The target was a DUF4258 domain-containing protein from Thiocapsa imhoffii. Its binding site spanned a helical stretch, nearby strands and loops.

Target sequence: MRDCKIRPPFSLSCRRGADSLSRASEASGSGLAMDFILTDHANKRCLKRRIQVDWIRQALQHPARIESDAEDDSLVHVLYPVPERVFRILRVIYNETVDPVSIVTAYFDDEVTDL

Starting antibody Fv: VH: QVQLQESGPGLVKPSQTLSLTCTVSGGSISSEDYDWSWIRQPPGKGLEWIGVILYLGPTKYSPSLKSRVSISWDTSKNQFSLKLSSVTPADTAVYYCARDNTEILGVALDYWGQGTMVTVSS VL: QSALTQPPSVSGTPGQSVTISCAGANNDVGYLEYVSWYQQLPGTAPKLMIYKVSERPSGIPDRFSGSKSGNTASLTISGLQAEDEADYYCASLDDLDAVVFGTGTKLTVL

Predicted structure:
Amino acid sequence: MRDCKIRPPFSLSCRRGADSLSRASEASGSGLAMDFILTDHANKRCLKRRIQVDWIRQALQHPARIESDAEDDSLVHVLYPVPERVFRILRVIYNETVDPVSIVTAYFDDEVTDL
Amino acid sequence: QVQLQESGPGLVKPSQTLSLTCTVSGGSISSEDYDWSWIRQPPGKGLEWIGVILYLGPTKYSPSLKSRVSISWDTSKNQFSLKLSSVTPADTAVYYCARDNTEILGVALDYWGQGTMVTVSS
Amino acid sequence: QSALTQPPSVSGTPGQSVTISCAGANNDVGYLEYVSWYQQLPGTAPKLMIYKVSERPSGIPDRFSGSKSGNTASLTISGLQAEDEADYYCASLDDLDAVVFGTGTKLTVL
Repeated sequence: MRDCKIRPPFSLSCRRGADSLSRASEASGSGLAMDFILTDHANKRCLKRRIQVDWIRQALQHPARIESDAEDDSLVHVLYPVPERVFRILRVIYNETVDPVSIVTAYFDDEVTDL
Repeated sequence: QVQLQESGPGLVKPSQTLSLTCTVSGGSISSEDYDWSWIRQPPGKGLEWIGVILYLGPTKYSPSLKSRVSISWDTSKNQFSLKLSSVTPADTAVYYCARDNTEILGVALDYWGQGTMVTVSS
Repeated sequence: QSALTQPPSVSGTPGQSVTISCAGANNDVGYLEYVSWYQQLPGTAPKLMIYKVSERPSGIPDRFSGSKSGNTASLTISGLQAEDEADYYCASLDDLDAVVFGTGTKLTVL
């Protein structure tokens, strides 16, 4: 199995195709590729559910799983086990078609058991 | 003015599925500002939270009811619904639907339905 | 997981102040950070009286006040009136973001 390095902000090097791997390698620099914003809804949910923005950053940089949204091709789901919450699975949903990417919502998905 | 109204059968036989619907008027159920909850209260007892359906999120359920409960919505009818399977007389209660205001940190159930009594009896 | 413990009943006379406590079973101050309070008059649905520990919704008299100290939240009703006779419930989110209600307190106005 090849080494799968998660490159900030949102390239997954284990995705299909050389283009995805290329982008992950080239994104080693800093700057705009690491930026994201929260929608007003996402910000309210994070405050209400005590989700730290750093956990969202970690999920985007080091996703344990990446899924497509079933209804909206612009949305991507990333799953990240949060050590500070006894490895509860944080699901972050973001719009990948804008720069900086826009976090639409985040929540702990306690139904996910196969990470 | 937002209003919530519960509807469904008042009498359900043991082992059947209790099915209730909450109709929302004066506002949209598909608003990022709100989540939608079911709560029940057995006669003479306290309030028991059943679960919530989150805007752009999952449903969450009380651990004690999770194996028997589902909450869903129908945005075209501006409604959300409760199903509780395998009911027993212990499920006899007044059932409330309520709106949780996400503009407010913590839990803030700012509008409630009037409640509907459901009796589980042979 | 844990119920919020309230006294089963409290009483007072008109014009006095009464305080209803709401305590978490775990010593987790964050657990009660955003407590809310509900009044339930006989035969009616609960009504939101206090949110975020101490904030009043529009239309709630300022004689209803909330506070928190340690792992205990409190609802204080000053200038007690006959119409305050009701059941009172606190609520908060637990560590898994489920709603937990208190056990309920019956307030009697003597």

The target's helical stretch presented His41, Lys44, Arg45, Leu47, Lys48 and Arg49. Its strands contributed Arg88, Ile93, Val104, Thr105, Tyr107 and Phe108, and its loops Arg50, Arg85, Asp110 and Glu111.

All structures and effects of sequence changes here were computed, not measured. Numbering is sequential along each chain, and the baseline means the best design at the time.

## Round 1: heavy-chain P58N

Pro58 in CDR-H2 rested against target Tyr107. The prediction was that, with P58N in place, the starting design would be far outperformed as a binder, so this became the baseline.

Asn58 stayed against Tyr107. Its amide can hydrogen-bond where proline cannot, and removing the ring may also have let the loop settle differently.

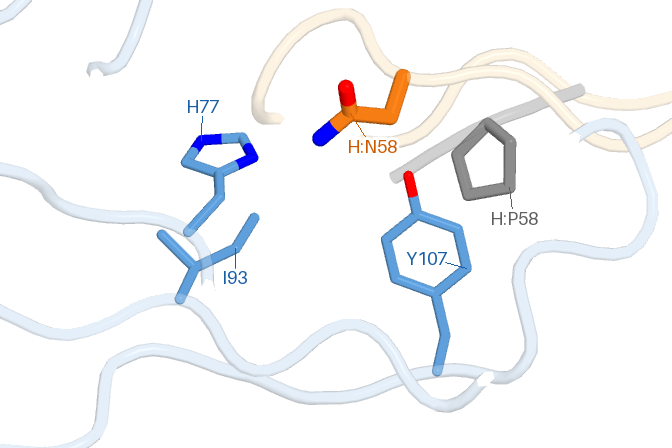
Heavy-chain P58N, with the old side chain gray, the new one orange, and target His77, Ile93 and Tyr107 blue. Here and below, any dashes link polar atoms that lie close in one sampled model; the text counts only contacts that most of the models share.

## Round 2: heavy-chain Y55F

Tyr55 in CDR-H2 lay against target Arg45 and hydrogen-bonded to it. In the model, Y55F appeared to leave the antibody better at binding, and it was kept.

Phe55 still touched Arg45 and also reached target Val104 and Thr105, while heavy-chain Glu103 gained a salt bridge to Arg45. Losing the hydroxyl probably let the ring sit closer to the strand.

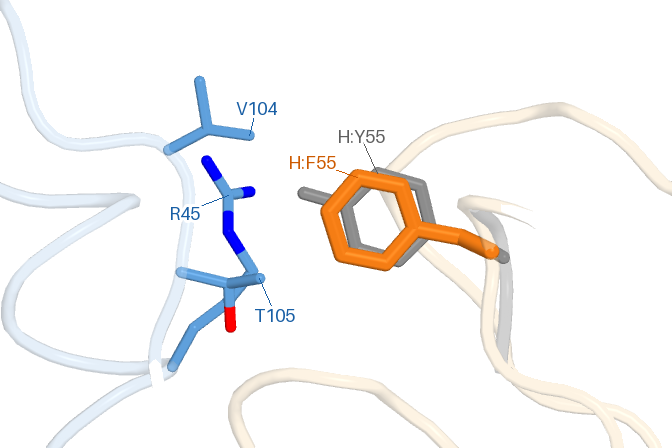
Heavy-chain Y55F with target Arg45, Val104 and Thr105.

## Round 3: heavy-chain I104N and L105A, light-chain D95V

In CDR-H3, Ile104 made a backbone hydrogen bond to target Lys48, and Leu105 covered target Leu47 and Lys48. Light-chain Asp95 made backbone hydrogen bonds to target Arg85 and Arg88. As modelled, the replacements greatly weakened binding, and they were dropped.

Asn104 had no stable contact, and Ala105 and Val95 only grazed the old partners. Contact loss across both chains likely explained the result, though no replacement could be singled out.

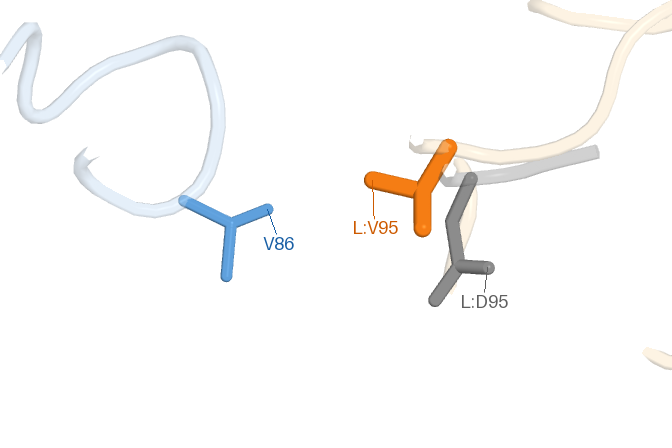
Light-chain D95V near target Val86, with the old binder overlaid on the new pose.

## Round 4: heavy-chain L54E

Leu54 in CDR-H2 leaned on target Tyr107. Set against L54E, the baseline was predicted to be much the better binder, and it stayed.

Glu54 formed a salt bridge with target Arg49, but heavy-chain Glu32 lost its bridge to target Arg45, and hydrogen bonds to target Tyr107 and Phe108 disappeared. The new ion pair apparently did not repay those losses.

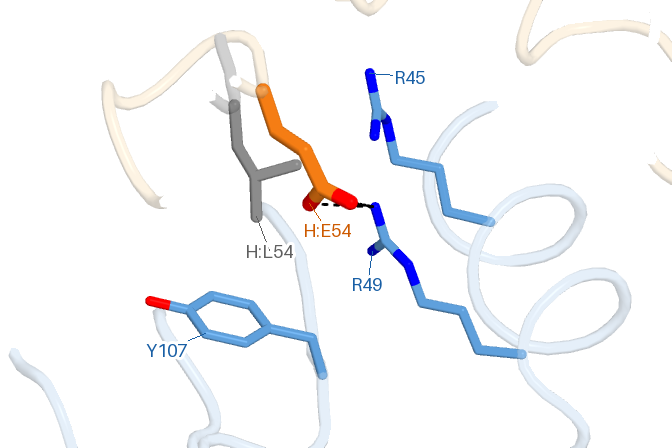
Heavy-chain L54E with target Arg45, Arg49 and Tyr107.

## Round 5: heavy-chain E103D

Glu103 in CDR-H3 engaged the target through a hydrogen bond to His41, packing with His41 and Lys44, and a salt bridge to Arg45. E103D left the modelled antibody far worse at binding and was set aside.

Of those contacts, Asp103 kept only the hydrogen bond. Being one methylene shorter, it probably could not span the same partners in this setting.

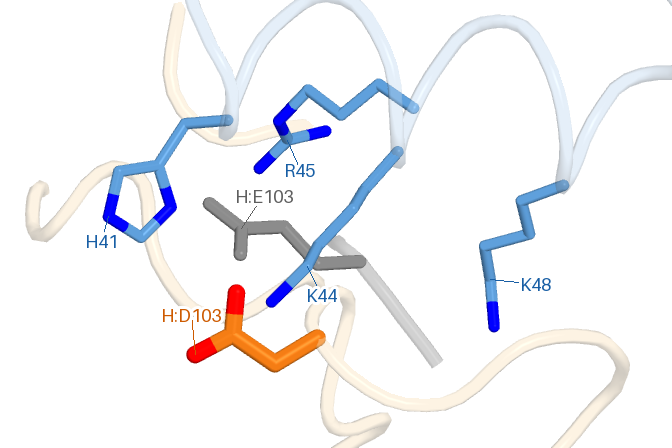
Heavy-chain E103D with target His41, Lys44, Arg45 and Lys48.

## Round 6: heavy-chain T102I

Thr102 in CDR-H3 sat against target Arg45. T102I weakened predicted binding, so the baseline held.

Ile102 touched both Arg45 and target Lys48, but the hydrogen bonds to target Tyr107 and Phe108 were lost. The larger side chain may have nudged CDR-H2 away from that strand.

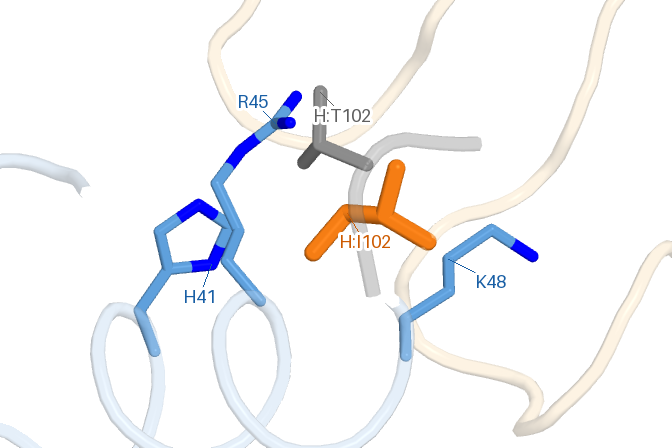
Heavy-chain T102I with target His41, Arg45 and Lys48.

## Round 7: heavy-chain L54E, T102I and E103D

In the baseline, Leu54 touched target Tyr107, Thr102 touched target Arg45, and Glu103 engaged target His41, Lys44 and Arg45. With all three replaced together, the baseline was predicted to be outperformed. The trio was carried forward alongside P58N and Y55F.

Glu54 now bridged target Arg45 and Arg49, Ile102 lay across target His41, Lys44 and Lys48, and Asp103 rested on Lys44. Heavy-chain Asp35 also gained a bridge to Arg45. Each replacement had hurt alone, so their effects depended on one another. Plausibly, moving positions 102 and 103 off Arg45 freed it to pair with Glu54.

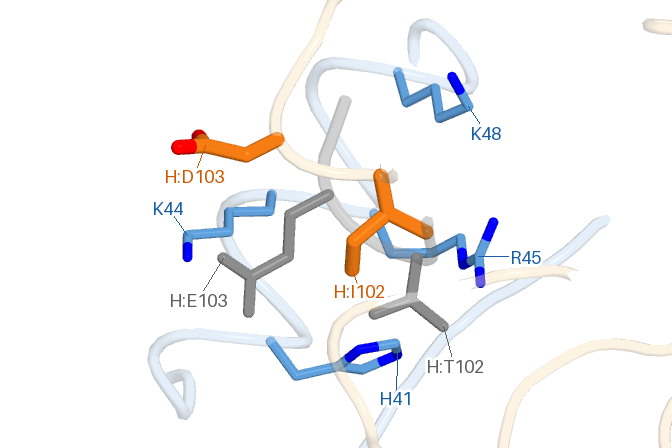
Heavy-chain T102I and E103D with target His41, Lys44, Arg45 and Lys48.

## Round 8: heavy-chain V107E

Val107 in CDR-H3 only brushed target Lys48. In the model, V107E seemed to make binding neither better nor worse, and it was not adopted.

Glu107 was just as marginal and formed no salt bridge. Merely putting an acid near a lysine was apparently not enough.

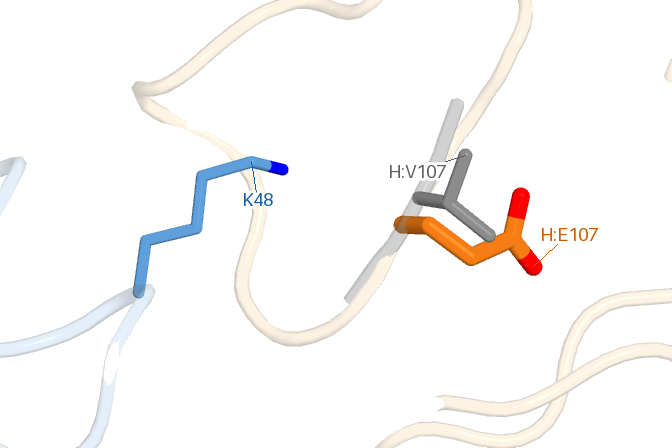
Heavy-chain V107E with target Lys48.

## Round 9: heavy-chain D103E, light-chain L96K and D97E

Heavy-chain Asp103 touched target Lys44. In CDR-L3, Leu96 lay on target Arg88, while Asp97 touched target Arg49 and paired with Arg50. These replacements reduced computed binding and were discarded.

Glu103 gained a salt bridge to Lys44, but Lys96 hardly reached Arg88, and Glu97 switched its bridge from Arg50 to Arg88. Placing a lysine near an arginine may have contributed, although it was not tested alone.

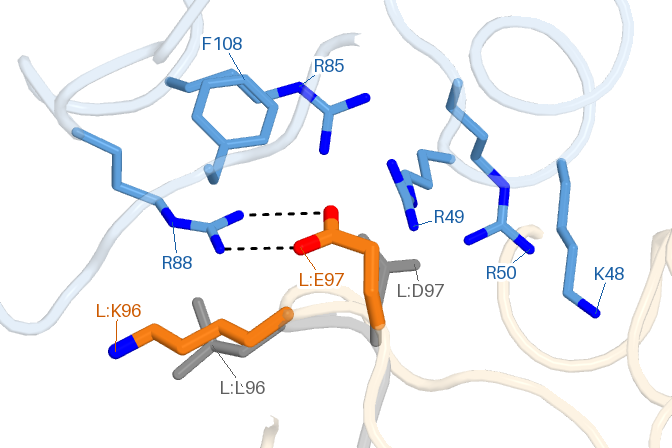
Light-chain D97E and L96K with target residues including Arg49, Arg50 and Arg88.

## Round 10: heavy-chain E54L

Glu54 held salt bridges to target Arg45 and Arg49. If it reverted to leucine, the baseline was expected to be the better binder by far, so glutamate stayed.

Leu54 scarcely contacted either arginine. This isolated the value of Glu54: harmful in round 4, it was strongly favored alongside heavy-chain Ile102 and Asp103, probably because it could now engage both arginines.

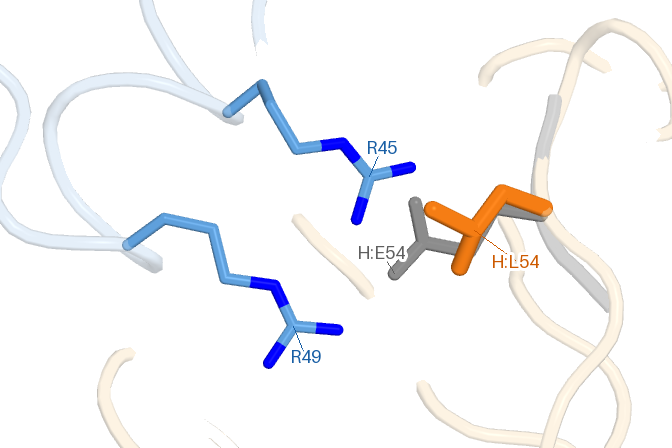
Heavy-chain E54L with target Arg45 and Arg49.

## Round 11: heavy-chain E32R and E54H, light-chain D95R

Glu32 in CDR-H1 contacted target His41, Glu54 paired with target Arg45 and Arg49, and light-chain Asp95 paired with target Arg85. The modelled variant appeared far worse at binding and was rejected.

Both new arginines made backbone hydrogen bonds, but the salt bridges from positions 54 and 95 were gone. Removing acids and adding positive charge likely suited this basic surface poorly.

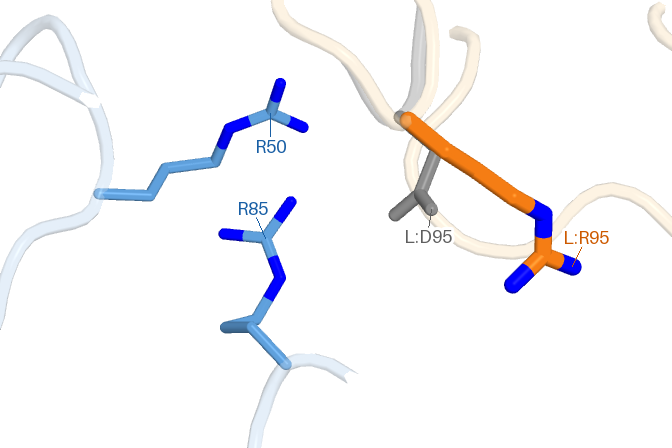
Light-chain D95R with target Arg50 and Arg85.

## Round 12: heavy-chain E54Q, L56E and I102T

Glu54 bridged target Arg45 and Arg49, Leu56 skimmed target Ile93, Val104 and Thr105, and Ile102 covered target His41, Lys44 and Lys48. By prediction, the replacements weakened binding, and the baseline was retained.

Glu56 took over both arginines and hydrogen-bonded to target Thr105, while Gln54 made little contact and Thr102 returned to Arg45. The relocated acid may have compensated only partly for losing Glu54 and the isoleucine's packing.

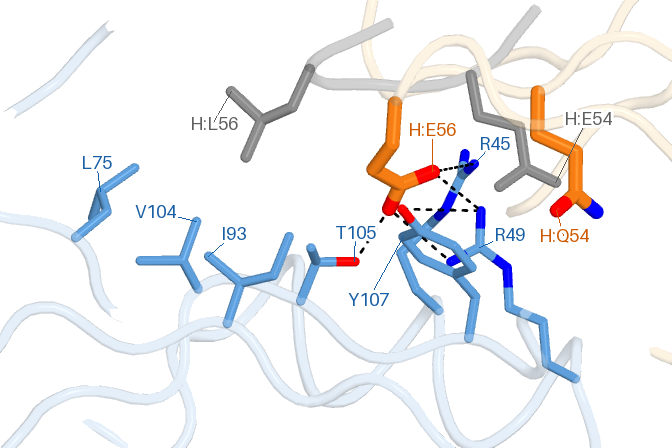
Heavy-chain L56E and E54Q with target residues including Arg45, Arg49, Thr105 and Tyr107.

## Round 13: heavy-chain D33E

Asp33 in CDR-H1 made only glancing contact with target Lys44. With D33E, the baseline was predicted to be roughly matched, and it remained in place.

Glu33 found no lasting partner, consistent with a peripheral position. Heavy-chain Asp103 gained a bridge to Lys44 without evident benefit.

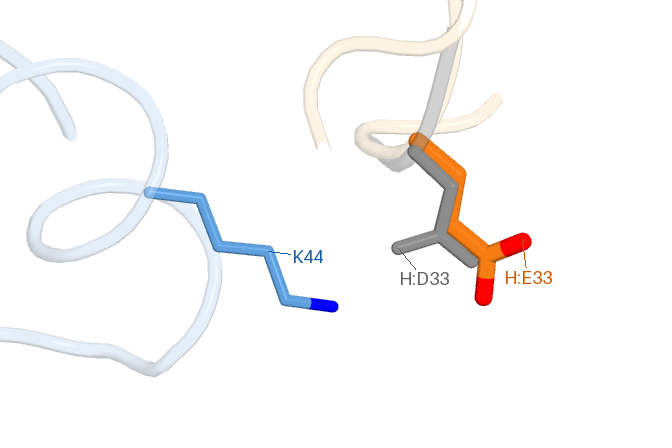
Heavy-chain D33E with target Lys44.

## Round 14: heavy-chain L56Y, D100E and G106S

Leu56 lightly touched the target's strands, while Asp100 and Gly106 held target Lys48 through a salt bridge and a backbone hydrogen bond, respectively. In the model, these replacements left a much poorer binder, and none was kept.

Tyr56 packed against target His41, Leu75, Val104 and Thr105, and Glu100 kept the bridge. However, heavy-chain positions 101 and 106 lost their backbone bonds to Lys48. Serine or the longer acid may have distorted CDR-H3, though the bulky tyrosine could also have been responsible.

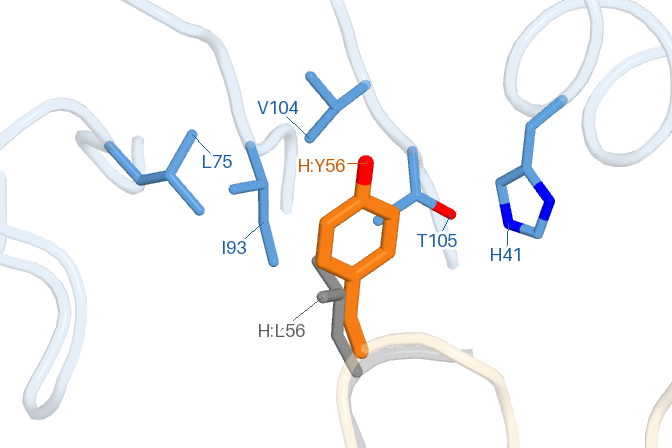
Heavy-chain L56Y with target His41, Leu75, Ile93, Val104 and Thr105.

## Round 15: heavy-chain L105Q

Leu105 in CDR-H3 rested on target Leu47. L105Q left predicted binding essentially as it was, so leucine stayed.

Gln105 made the same contact, suggesting that reach mattered more here than a fully nonpolar side chain.

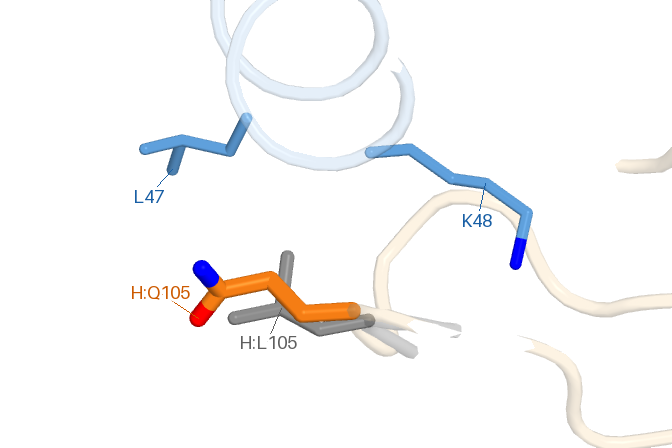
Heavy-chain L105Q with target Leu47 and Lys48.

## Round 16: heavy-chain E32S, light-chain L93W and D97Y

Heavy-chain Glu32 contacted target His41. Light-chain Leu93 grazed target Lys48 and Arg49, while Asp97 touched Arg49 and paired with target Arg50. Against this variant, the baseline was expected to bind far better, and it stood.

Ser32 preserved the His41 contacts, Trp93 packed against Lys48 and Arg49, and Tyr97 hydrogen-bonded to the Arg49 backbone. Yet Arg50 lost both that salt bridge and its backbone hydrogen bond from light-chain Asp94. Aromatic packing seemingly could not replace those polar contacts.

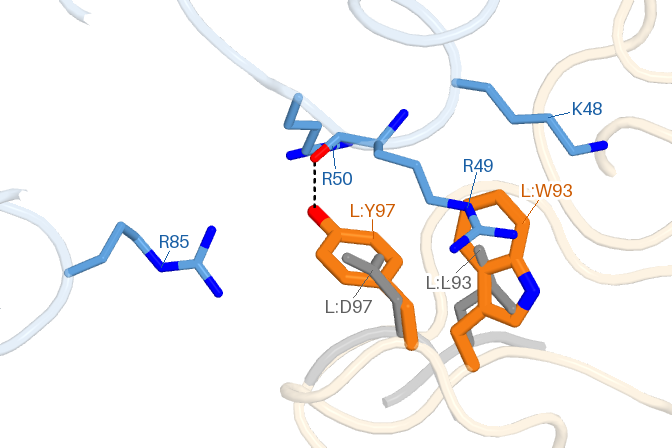
Light-chain D97Y and L93W with target Lys48, Arg49, Arg50 and Arg85.

## Round 17: heavy-chain N101W

Asn101 in CDR-H3 made a backbone hydrogen bond to target Lys48. N101W appeared to leave the modelled antibody worse at binding and was not retained.

Trp101 hardly met Lys48. Its bulk probably shifted the loop, illustrating how a side chain can matter even when the backbone makes the contact.

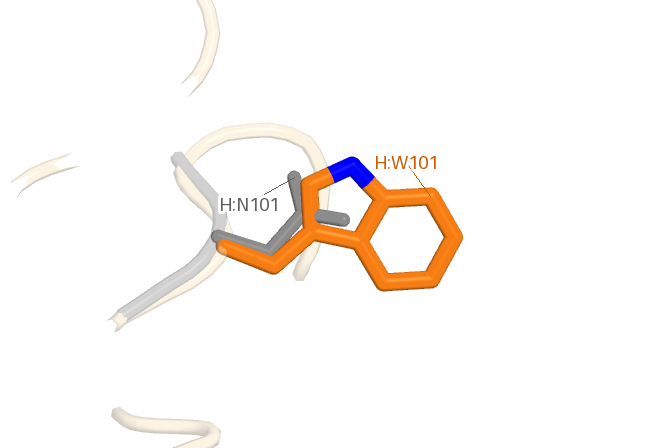
Heavy-chain N101W, with no target residue close enough to be drawn.

## The resulting design

The best design came from round 7 and carried heavy-chain L54E, Y55F, P58N, T102I and E103D, with the light chain unchanged. It was predicted to bind far better than the start, with a confidently modelled interface.

Final sequence: VH: QVQLQESGPGLVKPSQTLSLTCTVSGGSISSEDYDWSWIRQPPGKGLEWIGVIEFLGNTKYSPSLKSRVSISWDTSKNQFSLKLSSVTPADTAVYYCARDNIDILGVALDYWGQGTMVTVSS VL: QSALTQPPSVSGTPGQSVTISCAGANNDVGYLEYVSWYQQLPGTAPKLMIYKVSERPSGIPDRFSGSKSGNTASLTISGLQAEDEADYYCASLDDLDAVVFGTGTKLTVL

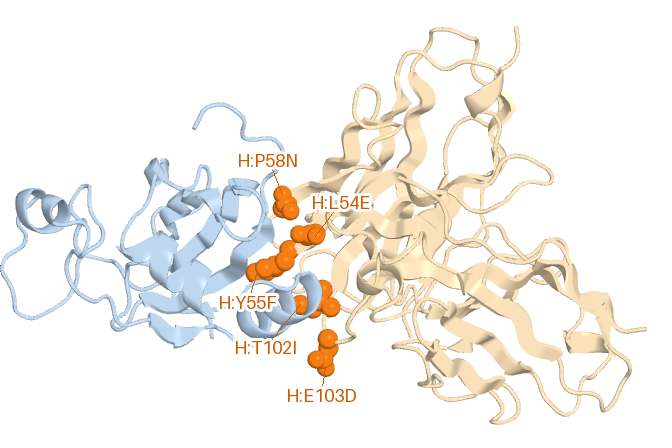
The final complex, with the target pale blue, the binder pale orange, and side chains that differ from the start as orange spheres.

Overall, the predictions favored acids placed where they could pair with the target's basic residues. Heavy-chain Asp35 and Glu54 met target Arg45 and Arg49, heavy-chain Asp100 met target Lys48, and light-chain Asp95 and Asp97 met target Arg85 and Arg50, respectively. Heavy-chain Lys60 and Lys66 complemented the target's acidic Asp110 and Glu111, though neither was varied.

On the heavy chain, the predictions also favored phenylalanine over tyrosine at 55, asparagine over proline at 58, and Glu54, Ile102 and Asp103 as a set. The preferred CDR-H3 shape held target Lys48 through the backbone at 101, 104 and 106, while 105 accepted leucine or glutamine against target Leu47.

The models argued against removing paired acids, adding positive charge opposite the target's arginines, and introducing bulk at the expense of the polar contacts to target Lys48 or Arg50. An extra acid without a partner brought no predicted gain.